# Designing a minibinder for trafficking protein particle complex subunit 2

The surface this binder covers on trafficking protein particle complex subunit 2 is a helical stretch and a neighbouring strand that runs into a loop. The helical part has acidic residues at both ends and hydrophobic ones in the middle, while the strand and loop offer an aromatic ring and exposed backbone groups.

Target sequence: MGTYHFLIVGQHEGLVYEMNFIGNQKDQQSFDEHRHLIHFVGHNSLDVINETRLSTNAMYLKTVDRFNEWFVSAFVTASHAKFIMLHDIKNDEGIKNFFNDAYEHYIKLCMNPFYNCKSYISSPSFDKKIQYLGRKFLAV

Starting binder, 78 residues: SSEDESDAGLTPEEKRRKRRRILASMMAQVRAIIVFLQRRLAYYIEAGASDEAIQRTRRQLHRSFQFLASLKEQYRAT

Here is the predicted structure of the unmutated complex.
């Protein structure tokens, strides 16, 4: 079972959403306490994400960078929101499917005229959907 | 928030030791990332990679050293 950290970073490069998928409860507490490191790794990938995006029309960029044991996979929307997955196990098909379905839920949330897509997502419904996608595609 | 569940019933000294262990773990991981990036930079220079790839790697290293310094300061202050 792998470890996955899902981030959504807005066009303004601010954090819009995060969710961690960790199979071991003690490891999950440790990673929650290491959140600062997770954000550091994610932000260290933004330059290569922006460069890779310019070389393709696809939203899914696959794995774009690596930092020691951590792989960084990315998906960039037309509005320049960046979906980022930090992961220690290779799972290209699972991550691709996760991003595609997460994007569909993100769009539906952003179509709500009373919702500001530039602010952090605090939606229990969205949380449940993203947790389900982790179970479905990442085996977590 | 994560302190409330895992820190319940811990003495002040036990909380201090736990925080120091977490900081040490993060510093170890950042040091491993620095070594990885130093090797990547050396490879890029030897292979004649583009200036952009080299400068991107230098920026990543700089940020990593800054983050490590911040963690060291937090450790010392704990």
């Amino acid at each position: 079972m792998g470890t996955y950290h899902f981030l959504i970073v807005g066009q303004h490069e601010g954090l819009v959403y995060e969710m961690n998928f960790i199979g071991n409860q003690k490891d999950q507490q440790s990673f929650d306490e290491h959140r600062h490191l997770i954000h550091f790794v994610g932000h260290n990938s933004l330059d290569v994400i922006n460069e890779t995006r310019l070389s393709t029309n696809a939203m899914y960029l696959k794995t774009v960078d690596r930092f020691n044991e951590w792989f960084v996979s990315a998906f960039v929307t037309a509005s320049h929101a960046k979906f980022i997955m930090l992961h220690d196990i290779k799972n290209d098909e699972g991550i691709k499917n996760f991003f595609n379905d997460a994007y569909e839920h993100y769009i539906k949330l952003c179509m709500n005229p009373f919702y500001n897509c530039k602010s952090y997502i605090s939606s229990p419904s969205f949380d449940k959907k993203i947790q389900y996608l982790g179970r479905k595609f990442l085996a977590v | 928030s994560s302190e409330d569940e895992s820190d319940a019933g811990l003495t002040p000294e036990e909380k201090r030791r736990k925080r120091r262990r977490i900081l040490a773990s993060m510093m170890a991981q950042v040091r491993a990332i620095i070594v990885f990036l130093q090797r990547r930079l050396a490879y890029y220079i030897e292979a004649g990679a583009s200036d952009e790839a080299i400068q991107r790697t230098r920026r990543q290293l700089h940020r990593s050293f800054q983050f490590l310094a911040s963690l060291k300061e937090q450790y010392r202050a704990t």

On the target, the helical part runs from E33 and H34, through L37, F40 and N44, to D47, V48 and E51. The strand carries D65, R66 and F67, and the loop begins at N68. The binder meets this surface mainly with its second and third helices. Both chains have an F67, so keep track of which is meant.

Every structure and binding outcome here is computed, and none is measured. Each candidate is made from the best design so far, called the parent, and is compared with it.

Candidate 1. As for E52→Q, the binder ends up with better predicted binding. In the starting design, E52 on the binder's third helix lies close to the target's E51, putting like charges side by side. Glutamine has nearly the same size and shape as glutamate but is neutral, and it rests against E51. The likely benefit is relief of electrostatic repulsion, with little else disturbed. This candidate becomes the parent.

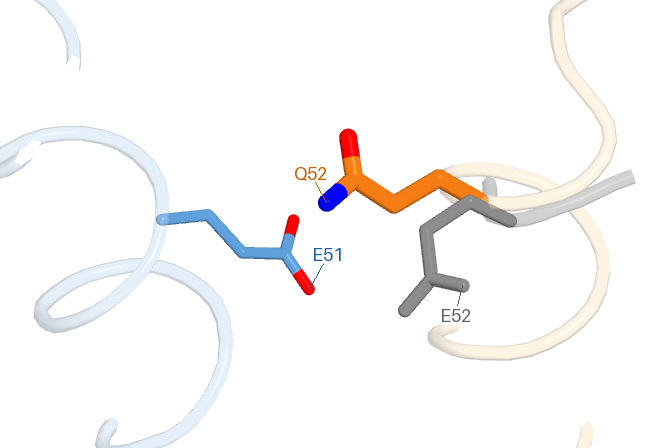
E52→Q beside the target's E51, with the old side chain in gray, the new one in orange and the target residue in blue. These views use one predicted model apiece and draw its polar contacts as dashes; the description keeps to bonds found in a majority of the models.

Candidate 2. For F36→Q, predicted affinity goes up. The phenylalanine, on the binder's second helix, lies across the target's R66, F67 and N68, where the strand turns into the loop. Glutamine instead forms a hydrogen bond to the backbone of N68, and the backbone of the binder's Q29 gains a hydrogen bond to that same target residue. A plausible reading is that this polar edge accommodates a flexible, polar side chain more easily than a bulky ring. The parent now carries both Q52 and Q36.

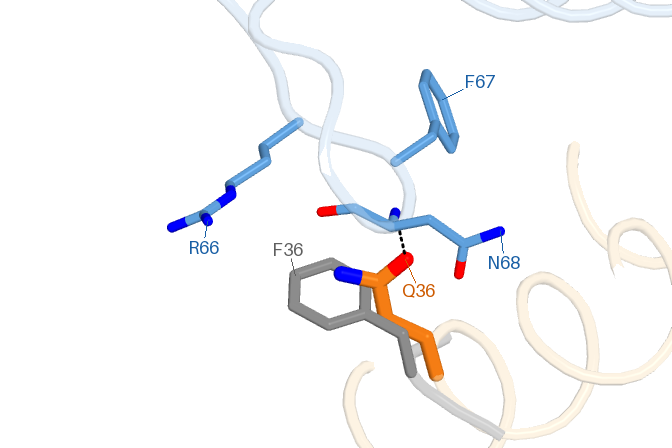
F36→Q with the target's R66, F67 and N68.

Candidate 3. R56→Y is worth a look, because it is predicted to impair binding. The arginine, on the binder's third helix, lies along the target's D47, V48 and E51 and forms a salt bridge with E51. Tyrosine still touches V48 and E51, but has no positive charge to offer. The binder's R59 also loses its salt bridge to E51, and a new contact between the binder's I33 and the target's N68 does not make up the difference. Packing alone seems insufficient on this acidic patch, and the parent keeps R56.

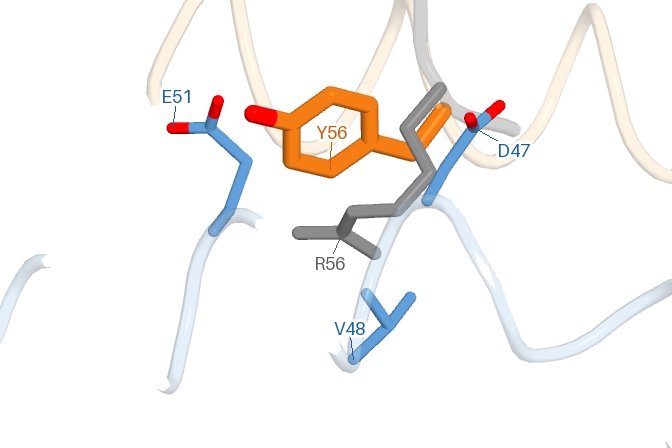
R56→Y with the target's D47, V48 and E51.

Candidate 4. The E5→P form of the binder is expected to grip the target about as tightly as the parent. Position 5 is in the binder's first helix, and neither residue makes a lasting contact with the target. Proline often disrupts helices, but it is usually easier to accommodate near their beginning, which may be why it passes here. With no gain, the substitution is not kept.

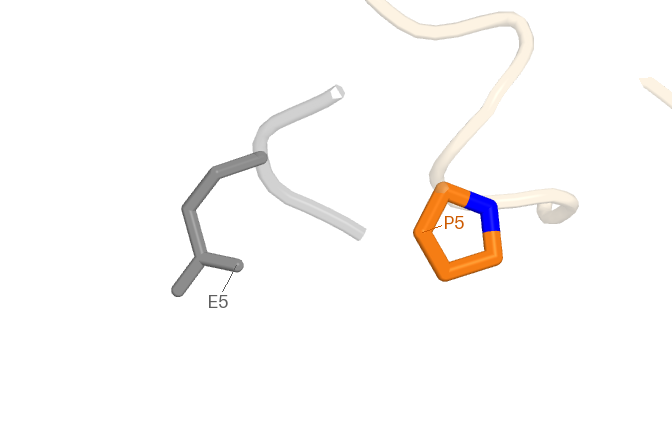
E5→P, with the old binder laid onto the new pose and no target residue close enough to draw.

Candidate 5. As for Q36→S, the binder is predicted to bind about as well as before. The short serine gives up glutamine's hydrogen bond to the backbone of the target's N68 and makes no consistent contact of its own. This refines the lesson of candidate 2: if that bond can go at little cost, the earlier gain may owe more to removing phenylalanine than to adding glutamine. The parent retains Q36.

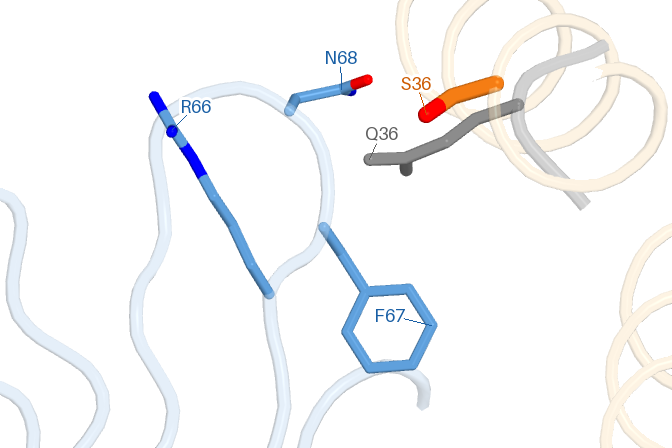
Q36→S with the target's R66, F67 and N68.

Candidate 6. With S2→N, predicted affinity stays essentially flat. This exchanges one small polar residue for another at the start of the binder's first helix. Neither settles against the target, so there is no evident interaction to gain or lose. The parent is unchanged.

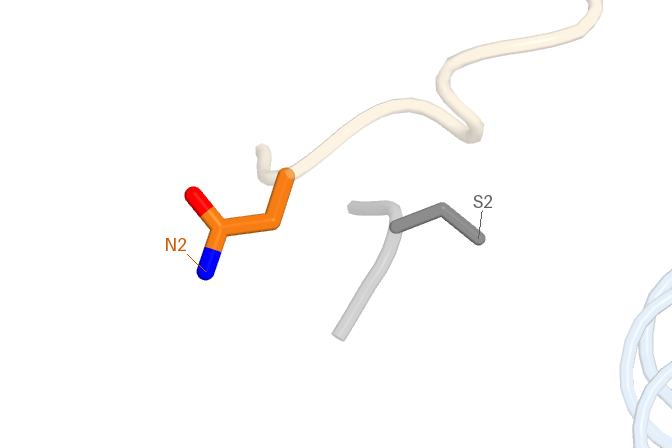
S2→N, with the old binder laid onto the new pose and no target residue near enough to show.

Candidate 7. The combination of I22→L, I33→G, Q52→I and F67→I is worth a look, because it is predicted to impair binding severely. In the parent, the binder's I22 touches the target's E33, I33 touches the target's F67, and Q52 touches E51. The binder's own F67 lies on the target's H36, L37 and F40. The variant cannot be placed reliably on the target, so its contacts are unknown. Glycine removes a hydrophobic side chain and tends to destabilize helices, and isoleucine lacks phenylalanine's broad face. Either could matter, but no single substitution can be blamed, and all four are dropped.

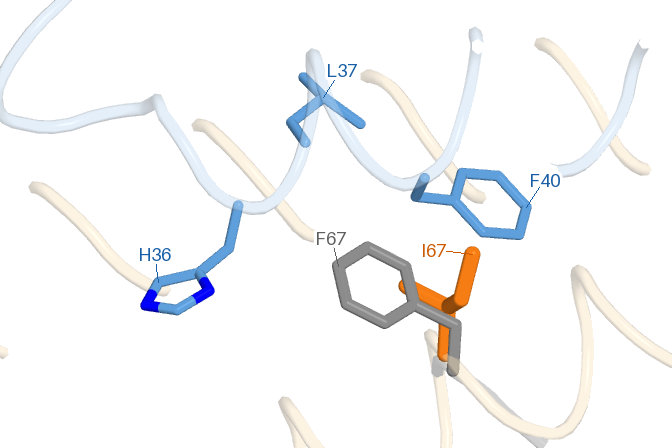
F67→I with the target's H36, L37 and F40, the variant laid onto the earlier design's pose.

Candidate 8. The S64→N form of the binder is predicted to grip the target much less tightly. Serine, on the binder's third helix, makes a hydrogen bond to the target's N44. Asparagine keeps such a bond and also touches the target's F40, while the binder's Q60 stops packing against N44. These modest changes do not fully explain so large a loss. The longer amide side chain may fit awkwardly here and unsettle its neighbours. The parent keeps S64.

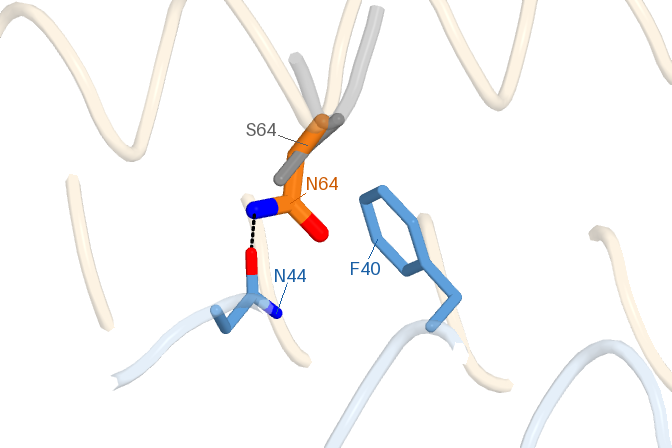
S64→N with the target's F40 and N44.

Candidate 9. As for Q29→H, modelled binding ends up about where it was. Both residues reach from the binder's second helix to the target's L37. With histidine, the hydrogen bond from this position's backbone to the target's N68 disappears, while the binder's Q60 gains one involving the main chain at its contact with the target's N44. These changes may offset each other, or each may matter little. Histidine is not carried forward.

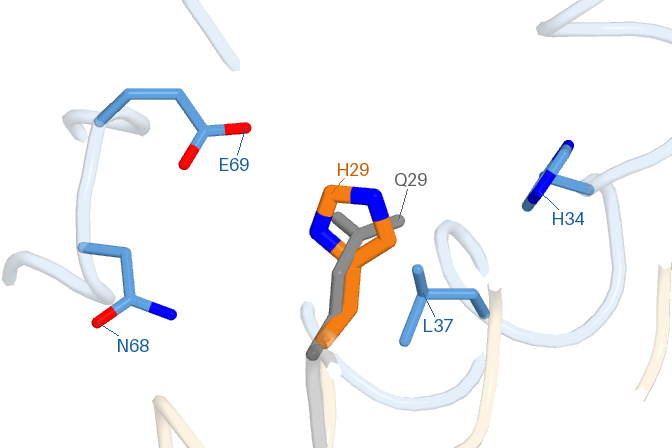
Q29→H with the target's H34, L37, N68 and E69.

Candidate 10. For R56→E, predicted affinity falls sharply. The substitution removes the arginine that pairs with the target's E51 and puts a negative charge where it would face both D47 and E51. No dependable bound arrangement emerges, so there are no new contacts to inspect. Repulsion on top of a lost salt bridge is the natural inference, and it agrees with candidate 1. Arginine stays.

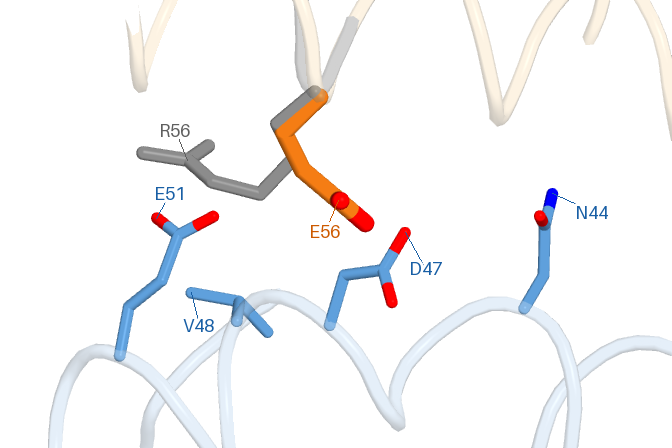
R56→E with the target's N44, D47, V48 and E51, the variant laid onto the earlier design's pose.

Candidate 11. I33→M is worth a look, because it hardly moves predicted binding. Isoleucine, on the binder's second helix, rests on the target's F67. The longer methionine keeps that contact, reaches the target's F40 and V41, and makes a hydrogen bond through its backbone to N68. The binder's R63 also comes to touch F40. Touching more of the target evidently need not help, perhaps because a flexible side chain pays a price for being held in place. The parent keeps I33.

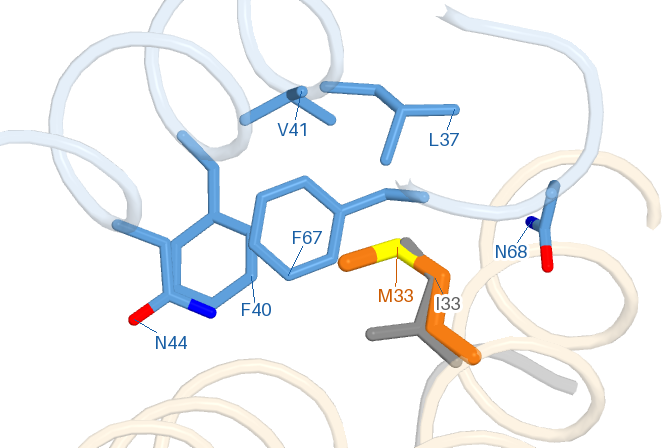
I33→M with the target's L37, F40, V41, N44, F67 and N68.

Candidate 12. The L37→F form of the binder is expected to grip the target less tightly. The binder's leucine, on the second helix, only grazes the target's N44 and F67. Phenylalanine sits more fully against that F67, and the binder's R63 gains contact with N44. However, the binder loses the hydrogen bonds from its Q29 backbone to the target's N68 and from its S64 to N44. The larger ring may shift the helices enough to disturb contacts elsewhere. Leucine is retained.

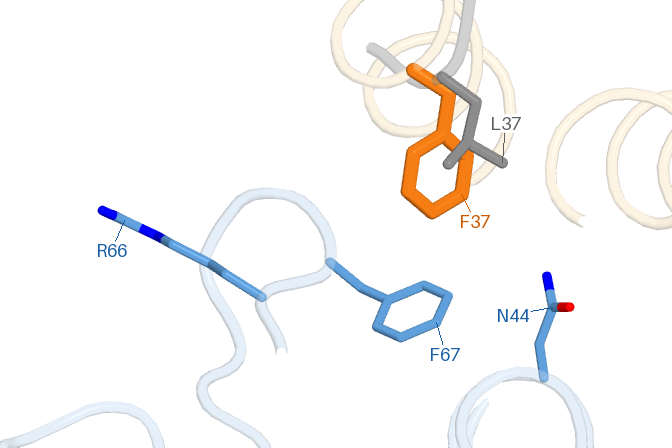
L37→F with the target's N44, R66 and F67.

Candidate 13. As for R59→A, the binder ends up with worse predicted binding. R59 sits about one helical turn from R56 and forms salt bridges with the target's D47 and E51. Alanine is uncharged and too short to engage either. It generally suits a helix well, so the lost charge pairing is the likelier explanation. The parent keeps R59.

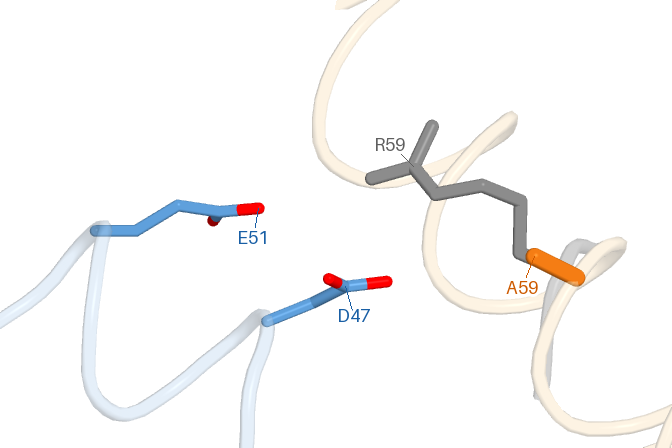
R59→A with the target's D47 and E51.

Candidate 14. With R56→Q, predicted affinity drops a long way. Glutamine keeps the contact with the target's V48 but loses those with D47 and E51, and the binder's R59 again loses its bridge to E51. Tyrosine, glutamate and glutamine all fall short at this position, which suggests that arginine's charge and reach both count. Tyrosine may fare least badly because it still covers E51. The parent is unchanged.

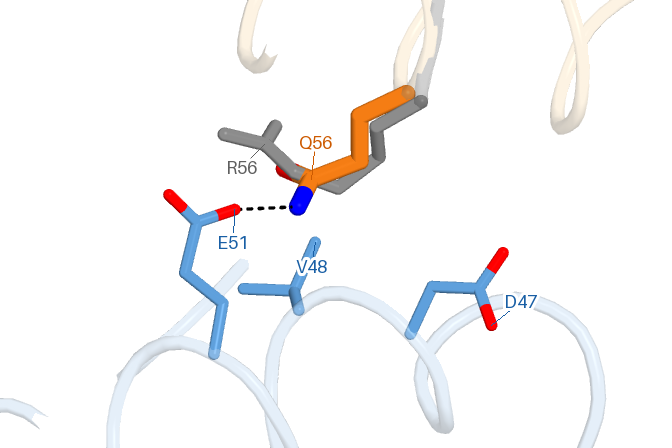
R56→Q with the target's D47, V48 and E51.

Candidate 15. The set K18→I, Q29→F, Q36→M and F67→V is worth a look, because it is predicted to weaken binding greatly. Losing K18 removes a salt bridge to the target's E33. Positions 29 and 36 both lose their hydrogen bonds to the target's N68, with M36 resting on the target's F67 instead. The binder's V67 keeps F40 but no longer reaches the target's H36 or L37. There are gains too: F29 spreads over the target's L37, F40, V41 and W70, the binder's V30 and I33 reach F40, and I33 touches N68. The added hydrophobic contact apparently fails to compensate, though the damage cannot be assigned to any one substitution. None is kept.

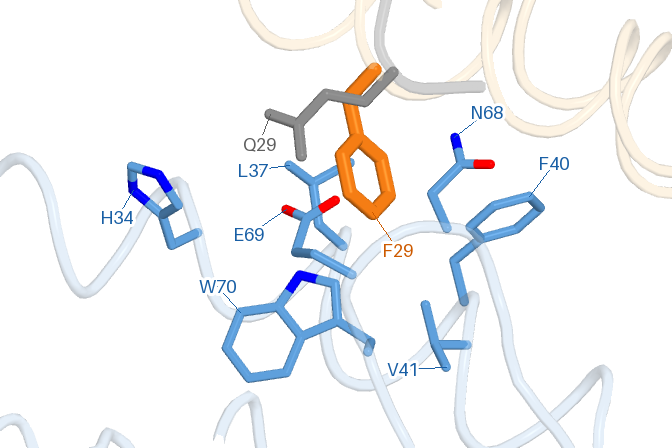
Q29→F with the target's H34, L37, F40, V41, N68, E69 and W70.

Candidate 16. The form of the binder carrying E13→A, S64→T, F65→K and R76→A is predicted to grip the target more tightly. Only position 64 has a lasting target contact: threonine keeps serine's hydrogen bond to N44 and adds packing against the target's F40. Asparagine made the same kinds of contact in candidate 8, so any advantage of threonine would presumably lie in its compact shape and retained hydroxyl. The other substitutions could act indirectly, through helix stability or overall charge. Since none is tested alone, the credit belongs to the group, and this candidate becomes the parent.

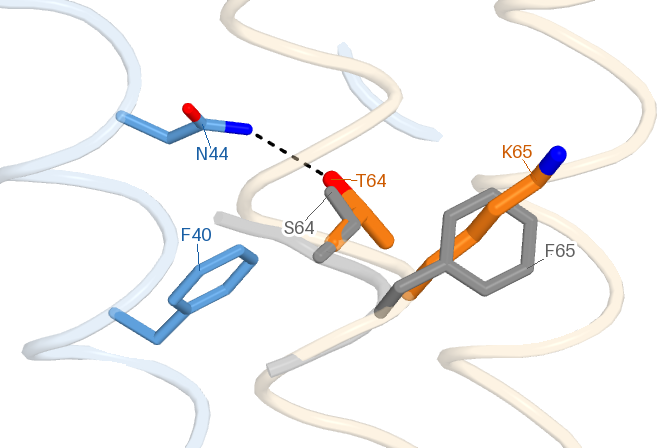
S64→T and F65→K with the target's F40 and N44.

The best design overall is candidate 16, which carries E13→A, F36→Q, E52→Q, S64→T, F65→K and R76→A. It is predicted to bind far better than the starting design, and its interface is modelled with confidence.

Final sequence: SSEDESDAGLTPAEKRRKRRRILASMMAQVRAIIVQLQRRLAYYIEAGASDQAIQRTRRQLHRTKQFLASLKEQYAAT

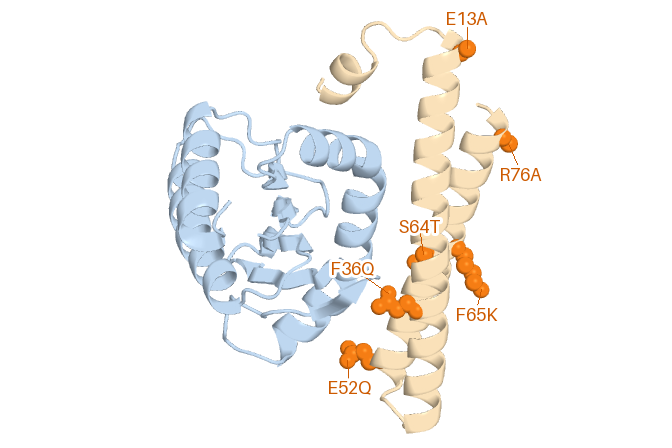
The whole final complex, with the target in pale blue, the binder in pale orange and the side chains that differ from the start as orange spheres.

The predictions favor, most clearly, long positive side chains facing the target's D47 and E51. The binder's R56 and R59 supply these, and R63 also pairs with D47. Nearby, neutral glutamine is preferred to glutamate at binder position 52. The binder's K18 and R40 pair with the target's E33 and D65, although neither is tested alone.

In the middle of the site, the favored design lays its M26, I33, L37 and F67 against the target's L37, F40 and F67. Methionine is tolerated at binder position 33, while position 37 does better with leucine than with phenylalanine. Around the target's N44, the models favor a small hydroxyl side chain at binder position 64, alongside Q60. At the edge of the target's strand, glutamine or serine suits binder position 36.

The predictions argue against negative charge near the target's E51, against replacing the binder's R56 or R59, and against asparagine at 64 or phenylalanine at 36 and 37. Shrinking the binder's F67 also deserves caution, though that evidence comes only from combined substitutions.